# Substitutions in an antibody Fv against a phage gp6-like head-tail connector protein

The starting design was an antibody Fv that sat across several helices and an adjoining loop of its target, a phage gp6-like head-tail connector protein from Pseudomonadota. All structures and binding outcomes described here were computed, and none was measured.

Target sequence: MTVIDIDVAMQHLRAECEDKSYVTLVLEAAEDNAMQFLNRFFYADTDSMAAAVLDGSAGGAPMLINPSVRAACLLIAGMLYNSREDAVTGTTVSELPQGSRSLLMPYRVGLGV

Starting design: VH: QVQLVQSGAEVKKPGSSVKVSCKASGGTFSLANISWVRQAPGQGLEYLGWIIVMFGFTKYNEKFKGRVTITADKSTSTAYMELSSLRSEDTAVYYCARDTDLDEDYDPLAYWGQGTMVTVSS VL: DVVMTQSPLSLPVTLGQPASISCRSSQSLVSSNGNNFLYWFQQRPGQSPRRLIYKASNRDSGVPDRFSGSGSGTDFTLKISRVEAEDVGVYYCMQSFRSLFTFGQGTKLEIK

This is the structural model for those sequences.
């Protein structure tokens, strides 16, 4: 279950249809990392956001996904997808890609002390 | 707006190499996927390969595997295609093309360079 | 490789009349989400290709509404409702369903 259309990720990563399950996992991880950085949840559309607000899972600052957050998630997914081929144990992907932080920063909330 | 400007026409001898440049402006180059496509005189479009600029990951059409190298330089916002061991049938216009930016609906080959004529003659 | 087959390869048309170009792929281009990764390009004489249609049926910005795309899976059509003189050129379909993109042979549209 991804907020971003999996087909967008498949095209960006130049992935083959046989890798769809893996790309789905990678994209879900990227979205989770972006939400953790933002300190908020984002949703594909108003209906899904409204449902999450009603069931109490939306937290204090829900938002609709926007082009900047989408680009950041796709960059993170690209980093995770590429690290699969390097086979580097335990040391891949410990930080967000630099481009992704710049795209997310304007929408980040809740960073008082 | 994204624009792609390619290097000028080249005349090469068989067996040599050519390196065509594609300088991007507008958009964010580090987010780009760049494709290379060629067109022999009077013929159709033929796909050479692509690069994901952020990671340098590439894929080439097997017809050209071993002769084509696609690279990118983030510091100059420029992609390159090098074709080695040139033959007369490599005479063509070579295009670079870029996908839509990642902060928009993503679709391939949205922006095209003006083309670079490469002529291989003895 | 995905083979893309266009028909006709040459299309003489009277000004103001409709034109139709067929594109057939050797394998399905539809994703599990229902998107058809089929694209149409126009190349006017002496110019670079220009994308007209993305995902089988969506016009790119600035493309006149006389152009429309349709089809799904393996069979696709580009239609021009009323051909104008500026429509002269070669039209290509392309697939991006597989990571190595492939083009059709091209259809040369001419005014007769």
């Amino acid at each position: 279950m991804t907020v971003i259309d999996i087909d967008v990720a498949m095209q960006h990563l130049r992935a083959e249809c046989e890798d769809k399950s893996y790309v789905t996992l990678v994209l879900e991880a990227a979205e989770d990392n972006a939400m953790q950085f933002l300190n908020r949840f984002f949703y594909a559309d108003t209906d899904s956001m409204a449902a999450a607000v009603l069931d109490g899972s939306a937290g204090g600052a829900p938002m609709l996904i926007n082009p900047s957050v989408r680009a950041a998630c796709l960059l993170i997914a690209g980093m995770l997808y590429n690290s699969r081929e390097d086979a580097v144990t335990g040391t891949t992907v410990s930080e967000l890609p630099q481009g992704s932080r710049s795209l997310l920063m304007p929408y980040r909330v809740g960073l008082g002390v | 707006q994204v624009q792609l400007v390619q290097s000028g026409a080249e005349v090469k001898k068989p067996g040599s190499s050519v390196k065509v440049s594609c300088k991007a402006s507008g958009g964010t180059f580090s987010l780009a996927n760049i494709s290379w496509v060629r067109q022999a005189p009077g013929q159709g479009l033929e796909y050479l390969g692509w690069i994901i600029v952020m990671f340098g990951f590439t894929k080439y059409n097997e017809k050209f595997k071993g002769r084509v190298t696609i690279t990118a330089d983030k510091s100059t916002s420029t992609a390159y295609m090098e074709l080695s061991s040139l033959r007369s049938e490599d005479t063509a216009v070579y295009y670079c093309a870029r996908d839509t930016d990642l902060d928009e609906d993503y679709d391939p080959l949205a922006y095209w360079g003006q083309g670079t004529m490469v002529t291989v003659s003895s | 490789d995905v083979v893309m087959t266009q028909s006709p390869l040459s299309l003489p048309v009277t000004l103001g009349q409709p034109a139709s170009i067929s594109c057939r792929s050797s394998q399905s281009l539809v994703s599990s989400n229902g998107n058809n990764f089929l694209y149409w390009f126009q190349q006017r004489p002496g110019q670079s290709p220009r994308r007209l249609i993305y995902k089988a049926s969506n016009r790119d910005s600035g493309v006149p509404d006389r152009f429309s795309g349709s089809g799904s899976g393996t069979d696709f059509t580009l239609k021009i409702s009323r051909v104008e003189a500026e429509d002269v050129g070669v039209y290509y379909c392309m697939q991006s369903f597989r990571s190595l993109f492939t083009f059709g042979q091209g259809t040369k549209l001419e005014i007769k």

Numbering runs sequentially along each chain, without an antibody numbering scheme. Binder residues are marked VH or VL, and unmarked residues belong to the target.

The target's Arg14 lay among VH Trp50, VH Ile52 and VL Phe101 and formed a salt bridge with VH Asp99. Nearby, Glu16 paired with VH Lys59 and VL Arg98 and hydrogen-bonded to VL Ser99. On one side, CDR-L1 offered polar groups to Asp5, Asp7 and Lys20. On the other, the VH loops laid mostly hydrophobic side chains along the helical surface from Pro67 to Met79.

1. Owing to leucine in place of VH Asp103, the complex was predicted to strengthen. The aspartate, in CDR-H3, had rested against Pro67. Leucine lightly brushed Pro67, Ser68, Arg70, Ala71 and the target's own Leu103, while the backbone of VH Glu104 gained a hydrogen bond to Arg70. This partly nonpolar patch probably accepted a hydrocarbon more readily than a carboxylate, which is costly to strip of water. The variant became the baseline.

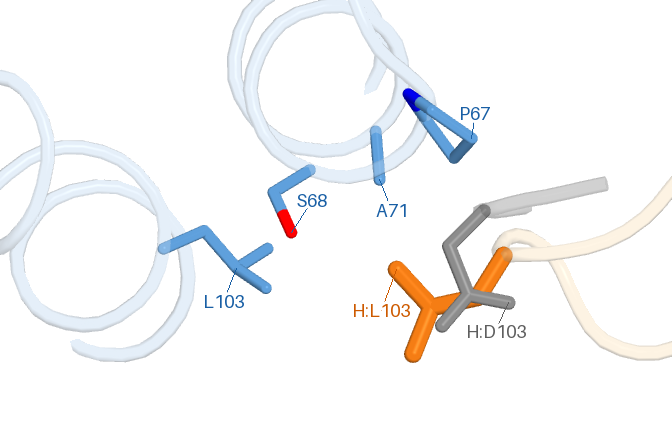
Leucine (orange) in place of VH Asp103 (gray), with target residues Pro67, Ser68, Ala71 and Leu103 in blue. Only one of the repeated predictions is pictured each time, with dashes for its possible hydrogen bonds; only those that persist from model to model count as bonds in the text.

2. In this model, glutamine in place of VH Trp50 and tyrosine in place of VL Ser32 appeared to leave the Fv far worse at binding. The CDR-H2 tryptophan had lain against Arg14, and the CDR-L1 serine had hydrogen-bonded to Lys20. The variant could not be placed reliably, so loss of the aromatic surface and crowding by tyrosine both remained possible causes.

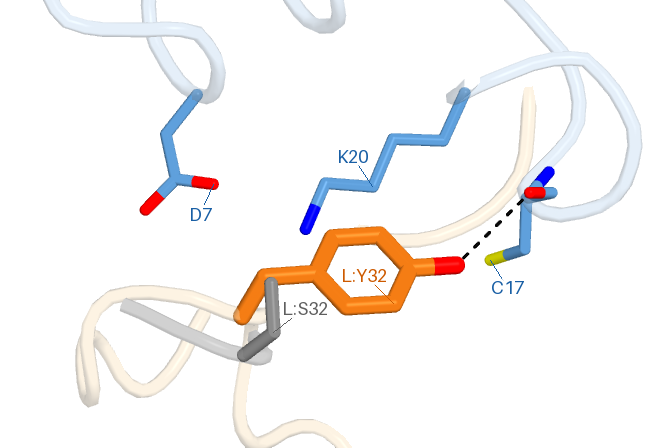
Tyrosine in place of VL Ser32, with target Asp7, Cys17 and Lys20.

3. The short version for leucine in place of VL Tyr39: likely worse binding in the model. This tyrosine, at the end of CDR-L1, had only grazed Gln11, and leucine made no consistent contact. So small a difference hardly explained the loss; the ring may have helped support the surrounding loops.

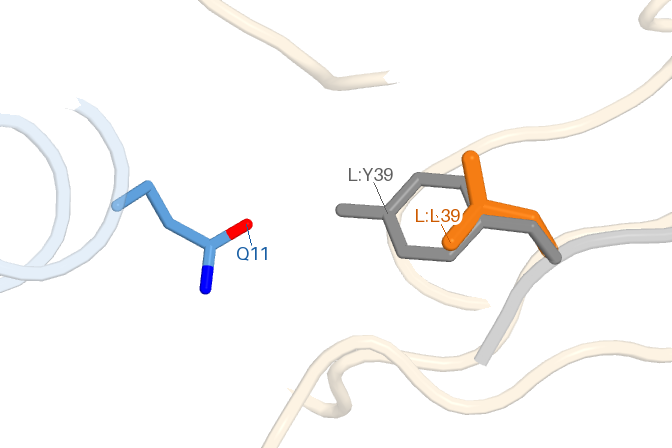
Leucine in place of VL Tyr39, with target Gln11.

4. Status of arginine in place of VL Ser99: predicted affinity fell far below the baseline. The CDR-L3 serine had fitted against Arg14 and held Glu16 through both its backbone and its hydroxyl. No dependable binding geometry emerged for arginine. Although a positive charge might suit Glu16, the long side chain probably fitted poorly so close to the target loop.

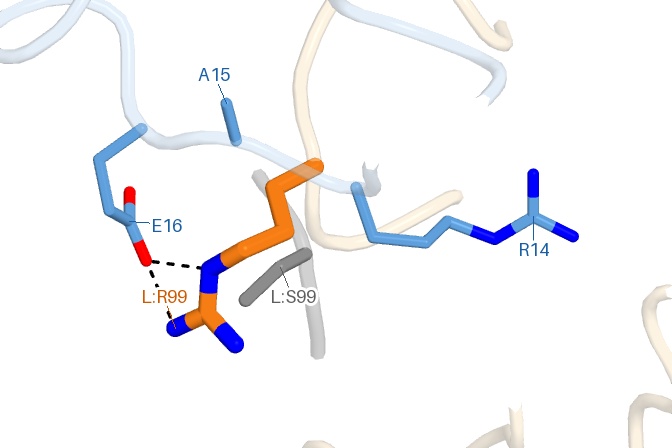
Arginine in place of VL Ser99, with target Arg14, Ala15 and Glu16.

5. Tyrosine in place of VH Phe57, together with glutamate in place of VH Tyr106, was a predicted loss for binding. In CDR-H2, tyrosine met Asn82 just as phenylalanine had. In CDR-H3, glutamate exchanged the old ring's packing against Gln11 for contact and a hydrogen bond with His12. Other contacts shifted too, with VH Asn33 losing its bond to the His12 backbone and VH Leu102 its packing on that residue. The disturbance around His12 was a plausible cause, but neither substitution was tested alone.

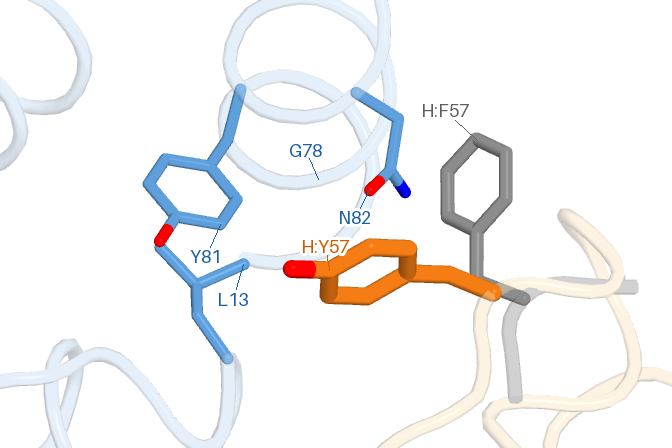
Tyrosine in place of VH Phe57, with target Leu13, Gly78, Tyr81 and Asn82.

6. The computed outcome of tyrosine in place of VH Asn33 and glutamine in place of VL Ser99 was a large loss of binding. The CDR-H1 asparagine had bonded to the His12 backbone, and the serine to Glu16. Both replacements added bulk at close polar contacts, though without a trustworthy pose, crowding was only an inference.

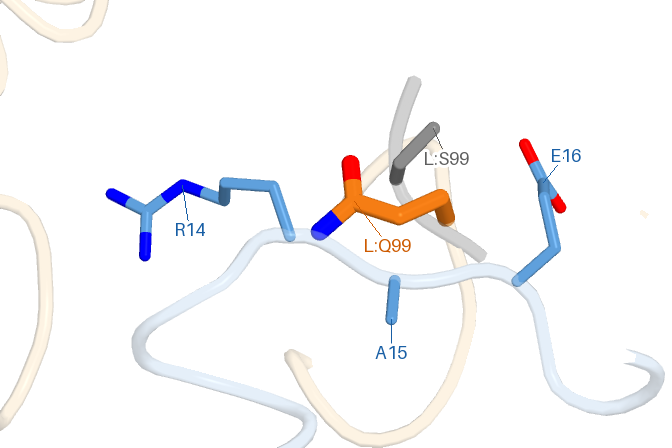
Glutamine in place of VL Ser99, with target Arg14, Ala15 and Glu16.

7. Owing to valine in place of VH Phe55 and arginine in place of VL Ser99, the modelled complex weakened. In CDR-H2, valine kept the contact with Met79 but traded Gly78 for Pro97. Arginine formed a salt bridge with Glu16 and a main-chain hydrogen bond with Ala15, without the serine's packing on Arg14. VH Leu31 also left Leu75, and VH Ile52 left Leu13. The loss was milder than with arginine alone, for reasons the contacts did not reveal.

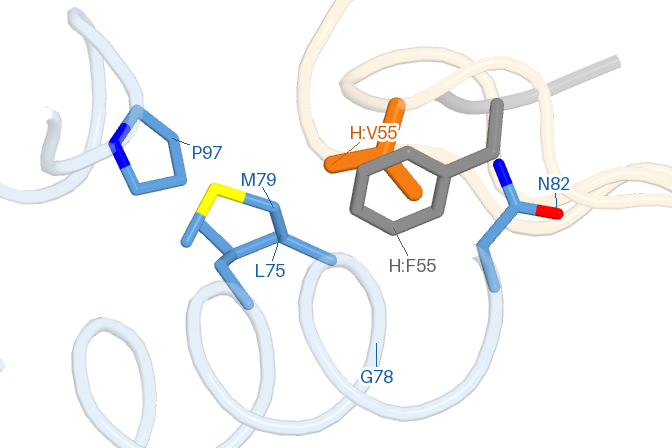
Valine in place of VH Phe55, with target Leu75, Gly78, Met79, Asn82 and Pro97.

8. In this model, tyrosine in place of VL Asn33 and glutamate in place of VL Ser99 appeared to make binding much worse. The CDR-L1 asparagine had hydrogen-bonded to Asp5 and leaned on Asp7. The variant's placement was too uncertain to read new contacts, but glutamate would have put a negative charge where serine had bonded to the acidic Glu16.

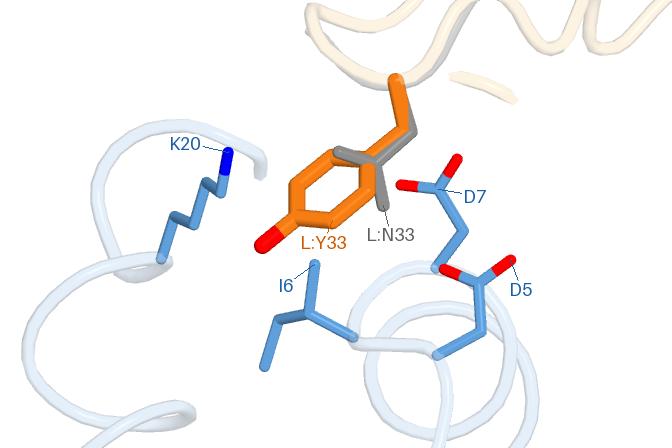
Tyrosine in place of VL Asn33, laid onto the earlier design's pose, with target Asp5, Ile6, Asp7 and Lys20.

9. The short version for isoleucine in place of VH Leu31 and arginine in place of VH Ser35: far worse predicted binding. Within CDR-H1, the leucine had touched Leu75 and the serine had just reached Arg14. No convincing complex emerged. A bulky cation beside Arg14 was the more obvious suspect, although isoleucine could have contributed.

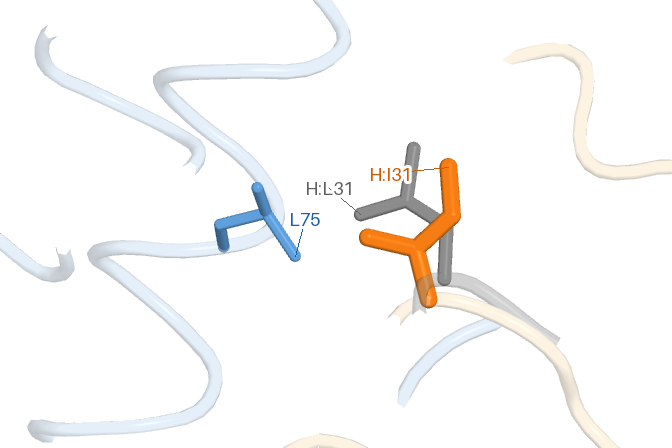
Isoleucine in place of VH Leu31, laid onto the earlier design's pose, with target Leu75.

10. Status of lysine in place of VH Phe57 and isoleucine in place of VL Phe97: predicted affinity improved over the baseline. Lysine replaced packing against Asn82 with a salt bridge to Glu85. In CDR-L3, isoleucine gave up the ring's contact with Cys17 and only skimmed Glu16. VH Ser35 gained a hydrogen bond to Arg14, and VL Arg98 settled against Glu16. Better charge complementarity may have helped, but the gain belonged to the pair, and both were carried forward.

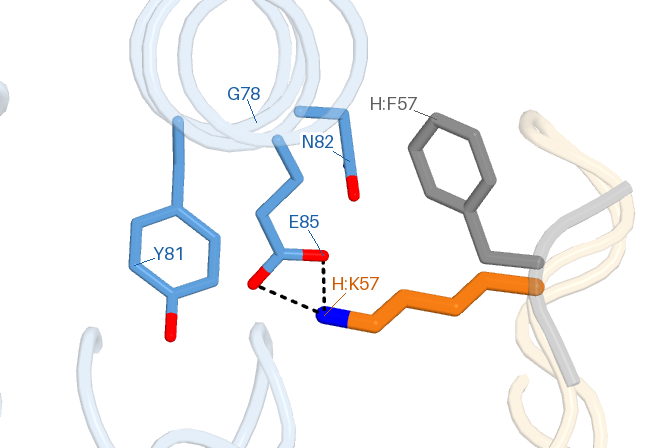
Lysine in place of VH Phe57, with target Gly78, Tyr81, Asn82 and Glu85.

11. Arginine in place of VL Phe37, with tryptophan in place of VL Ser99, was a large computed loss for binding. In CDR-L1, arginine turned packing against Asp7 into a salt bridge and still met Gln11. Tryptophan spread over Gln11, Arg14, Ala15 and Glu16 but lacked the serine's side-chain bond to Glu16. Meanwhile, CDR-H1 lost its packing on Leu75 and its hydrogen bonds to His12 and Arg14, suggesting that the larger VL residues had shifted the seating of VH.

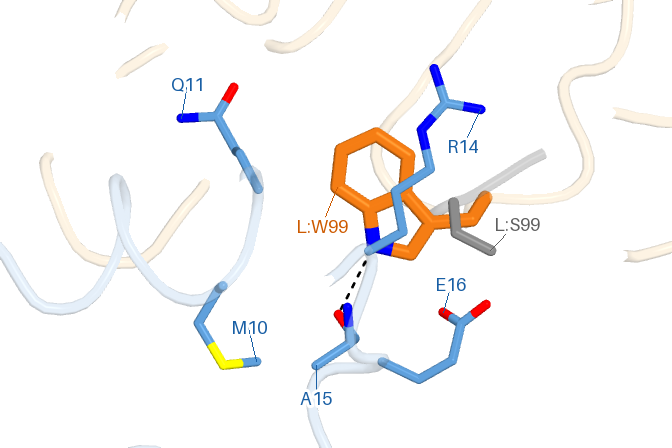
Tryptophan in place of VL Ser99, with target Met10, Gln11, Arg14, Ala15 and Glu16.

12. The outcome of arginine in place of VH Lys57 was no real change in predicted binding. Arginine gave up the Glu85 salt bridge, instead lying against Tyr81 and hydrogen-bonding to the backbone of Leu13 and Arg14. The two cations apparently found different partners of similar worth. The baseline kept lysine.

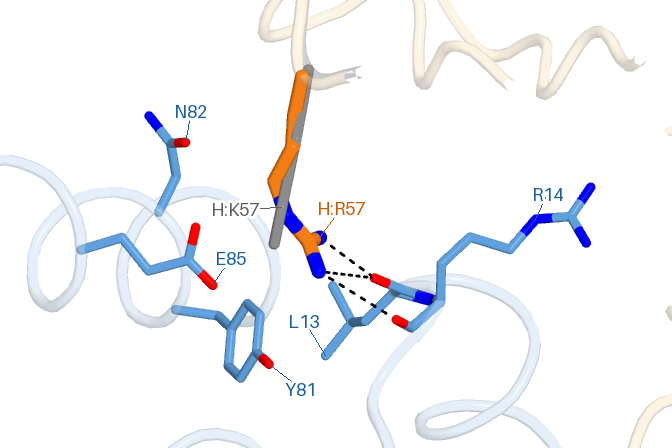
Arginine in place of VH Lys57, with target Leu13, Arg14, Tyr81, Asn82 and Glu85.

13. With leucine in place of VL Ile97, the complex was predicted to hold about as before. Either isomer made only glancing contact with Glu16, so the branching of the side chain seemed to matter little. Isoleucine stayed.

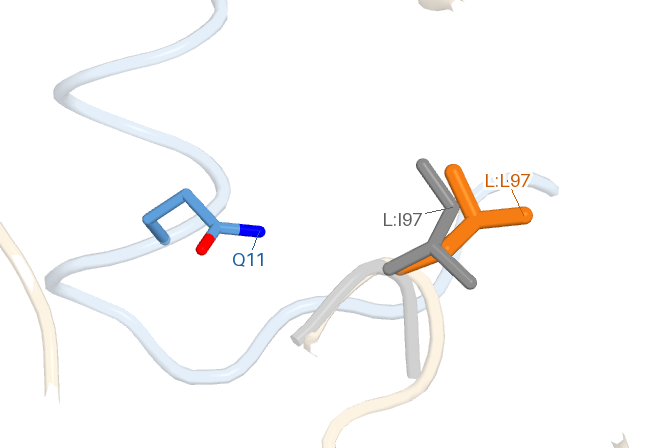
Leucine in place of VL Ile97, with target Gln11.

14. In this model, serine in place of VL Asn33 and leucine in place of VL Phe37 appeared to leave binding no better or worse. Serine kept the hydrogen bond to Asp5 and added another to Asp7, whereas leucine lost Asp7 and scarcely reached Gln11. The bonds from VL Ser32 to Lys20 and from the VL Ser96 backbone to Gln11 also lapsed. Gains and losses may have cancelled, and neither substitution was kept.

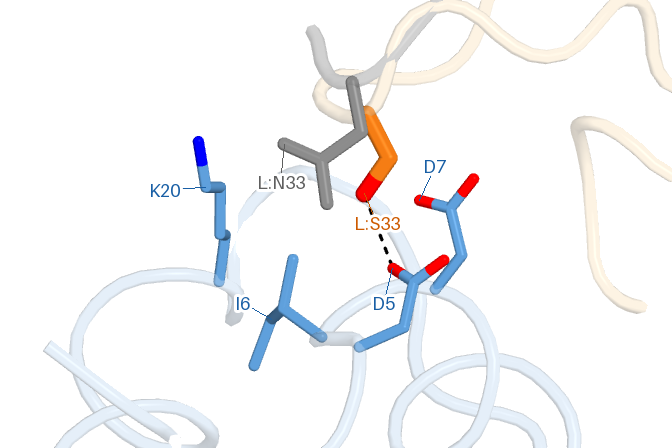
Serine in place of VL Asn33, with target Asp5, Ile6, Asp7 and Lys20.

15. The short version for threonine in place of VH Leu31 and alanine in place of VL Asp60: binding was expected to improve. Threonine sat against Leu75 as leucine had, and the CDR-L2 position made no lasting target contact with either side chain. The VH Leu103 backbone gained a hydrogen bond to Arg70, while VH Tyr106 lost its packing on His12. These changes did not clearly explain the gain or assign it to either substitution. Both entered the baseline.

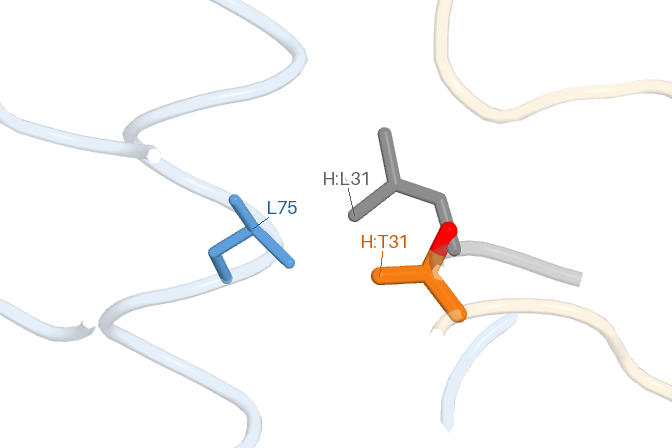
Threonine in place of VH Leu31, with target Leu75.

16. Status of histidine in place of VH Leu103 and asparagine in place of VL Ser99: predicted affinity diminished against the baseline. Histidine kept Pro67 and added packing on Ala71 and the target's Leu103, but the CDR-H3 backbone lost its bonds to Arg70. Asparagine bonded to Glu16 and the Arg14 backbone, yet lacked the serine's main-chain bond to Glu16. VH Ser35 also lost its bond to Arg14. The new contacts apparently did not repay those lost.

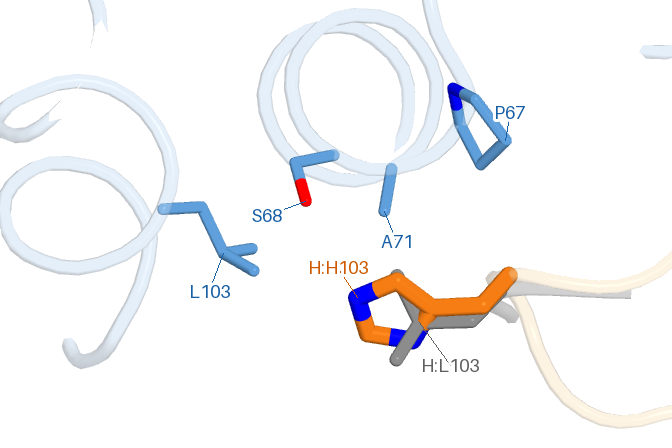
Histidine in place of VH Leu103, with target Pro67, Ser68, Ala71 and Leu103.

17. Serine in place of VL Tyr39, with tryptophan in place of VL Phe101, was a large predicted loss for binding. Serine lost the faint contact with Gln11. Tryptophan, in CDR-L3, still lay against Arg14, but VL Ser99 no longer did. VL Arg98 lost its packing on Glu16, and VH Leu103 its bond to Arg70. Removing the tyrosine had already proved costly in step 3, and the larger ring may have added crowding.

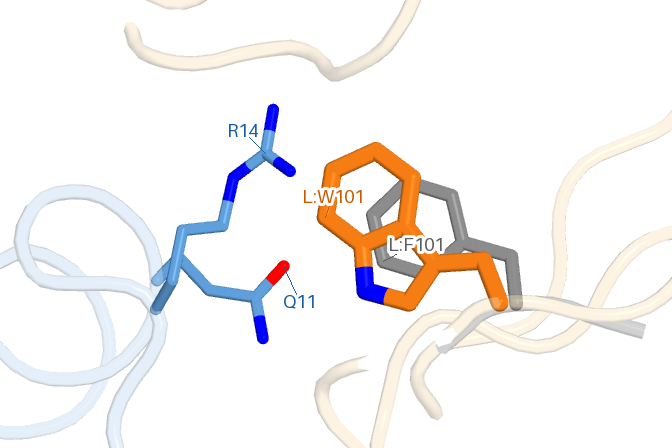
Tryptophan in place of VL Phe101, with target Gln11 and Arg14.

The best design of the series was the baseline from step 15. It carried threonine in place of VH Leu31, lysine in place of VH Phe57, leucine in place of VH Asp103, alanine in place of VL Asp60 and isoleucine in place of VL Phe97. It was predicted to bind far better than the start, with a confidently modelled interface.

Final design: VH: QVQLVQSGAEVKKPGSSVKVSCKASGGTFSTANISWVRQAPGQGLEYLGWIIVMFGKTKYNEKFKGRVTITADKSTSTAYMELSSLRSEDTAVYYCARDTDLLEDYDPLAYWGQGTMVTVSS VL: DVVMTQSPLSLPVTLGQPASISCRSSQSLVSSNGNNFLYWFQQRPGQSPRRLIYKASNRASGVPDRFSGSGSGTDFTLKISRVEAEDVGVYYCMQSIRSLFTFGQGTKLEIK

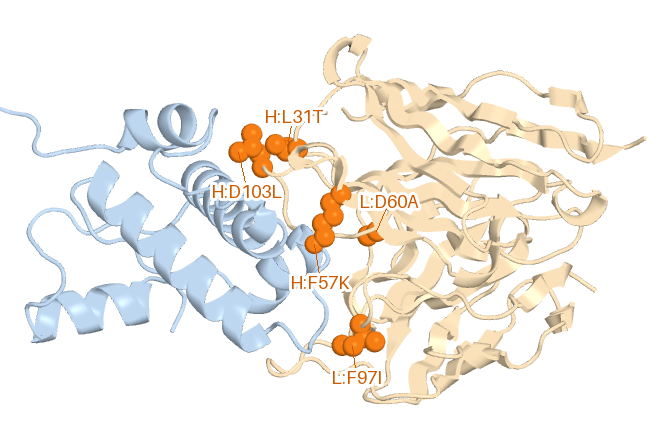
The whole final complex, with the target in pale blue, the Fv in pale orange and the side chains that differ from the start as orange spheres.

Taken together, the predictions favored a close fit around the target's Arg14 and Glu16. Arg14 was enclosed by the rings of VH Trp50 and VL Phe101, with VH Asp99 as its acidic partner and VH Ser35 and VH Tyr106 supplying hydrogen bonds. Glu16 was met by the cations VH Lys59 and VL Arg98 and by the small hydroxyl side chain of VL Ser99. Every variant that enlarged that serine fared worse, although only arginine was tested alone.

Around this center, the favored designs offered small polar CDR-L1 residues to Asp5 and Asp7, and nonpolar ones such as VH Met54, VH Phe55 and VH Leu102 to the helical surface. Leucine was preferred to aspartate at VH 103, with the adjacent backbone bonded to Arg70. Lysine and arginine served about equally at VH 57, as did isoleucine and leucine at VL 97. The predictions argued against shrinking VL Tyr39 despite its slight contact, against adding bulk beside Arg14, and against gaining local contacts at the expense of the hydrogen bond from VH Asn33 to the His12 backbone.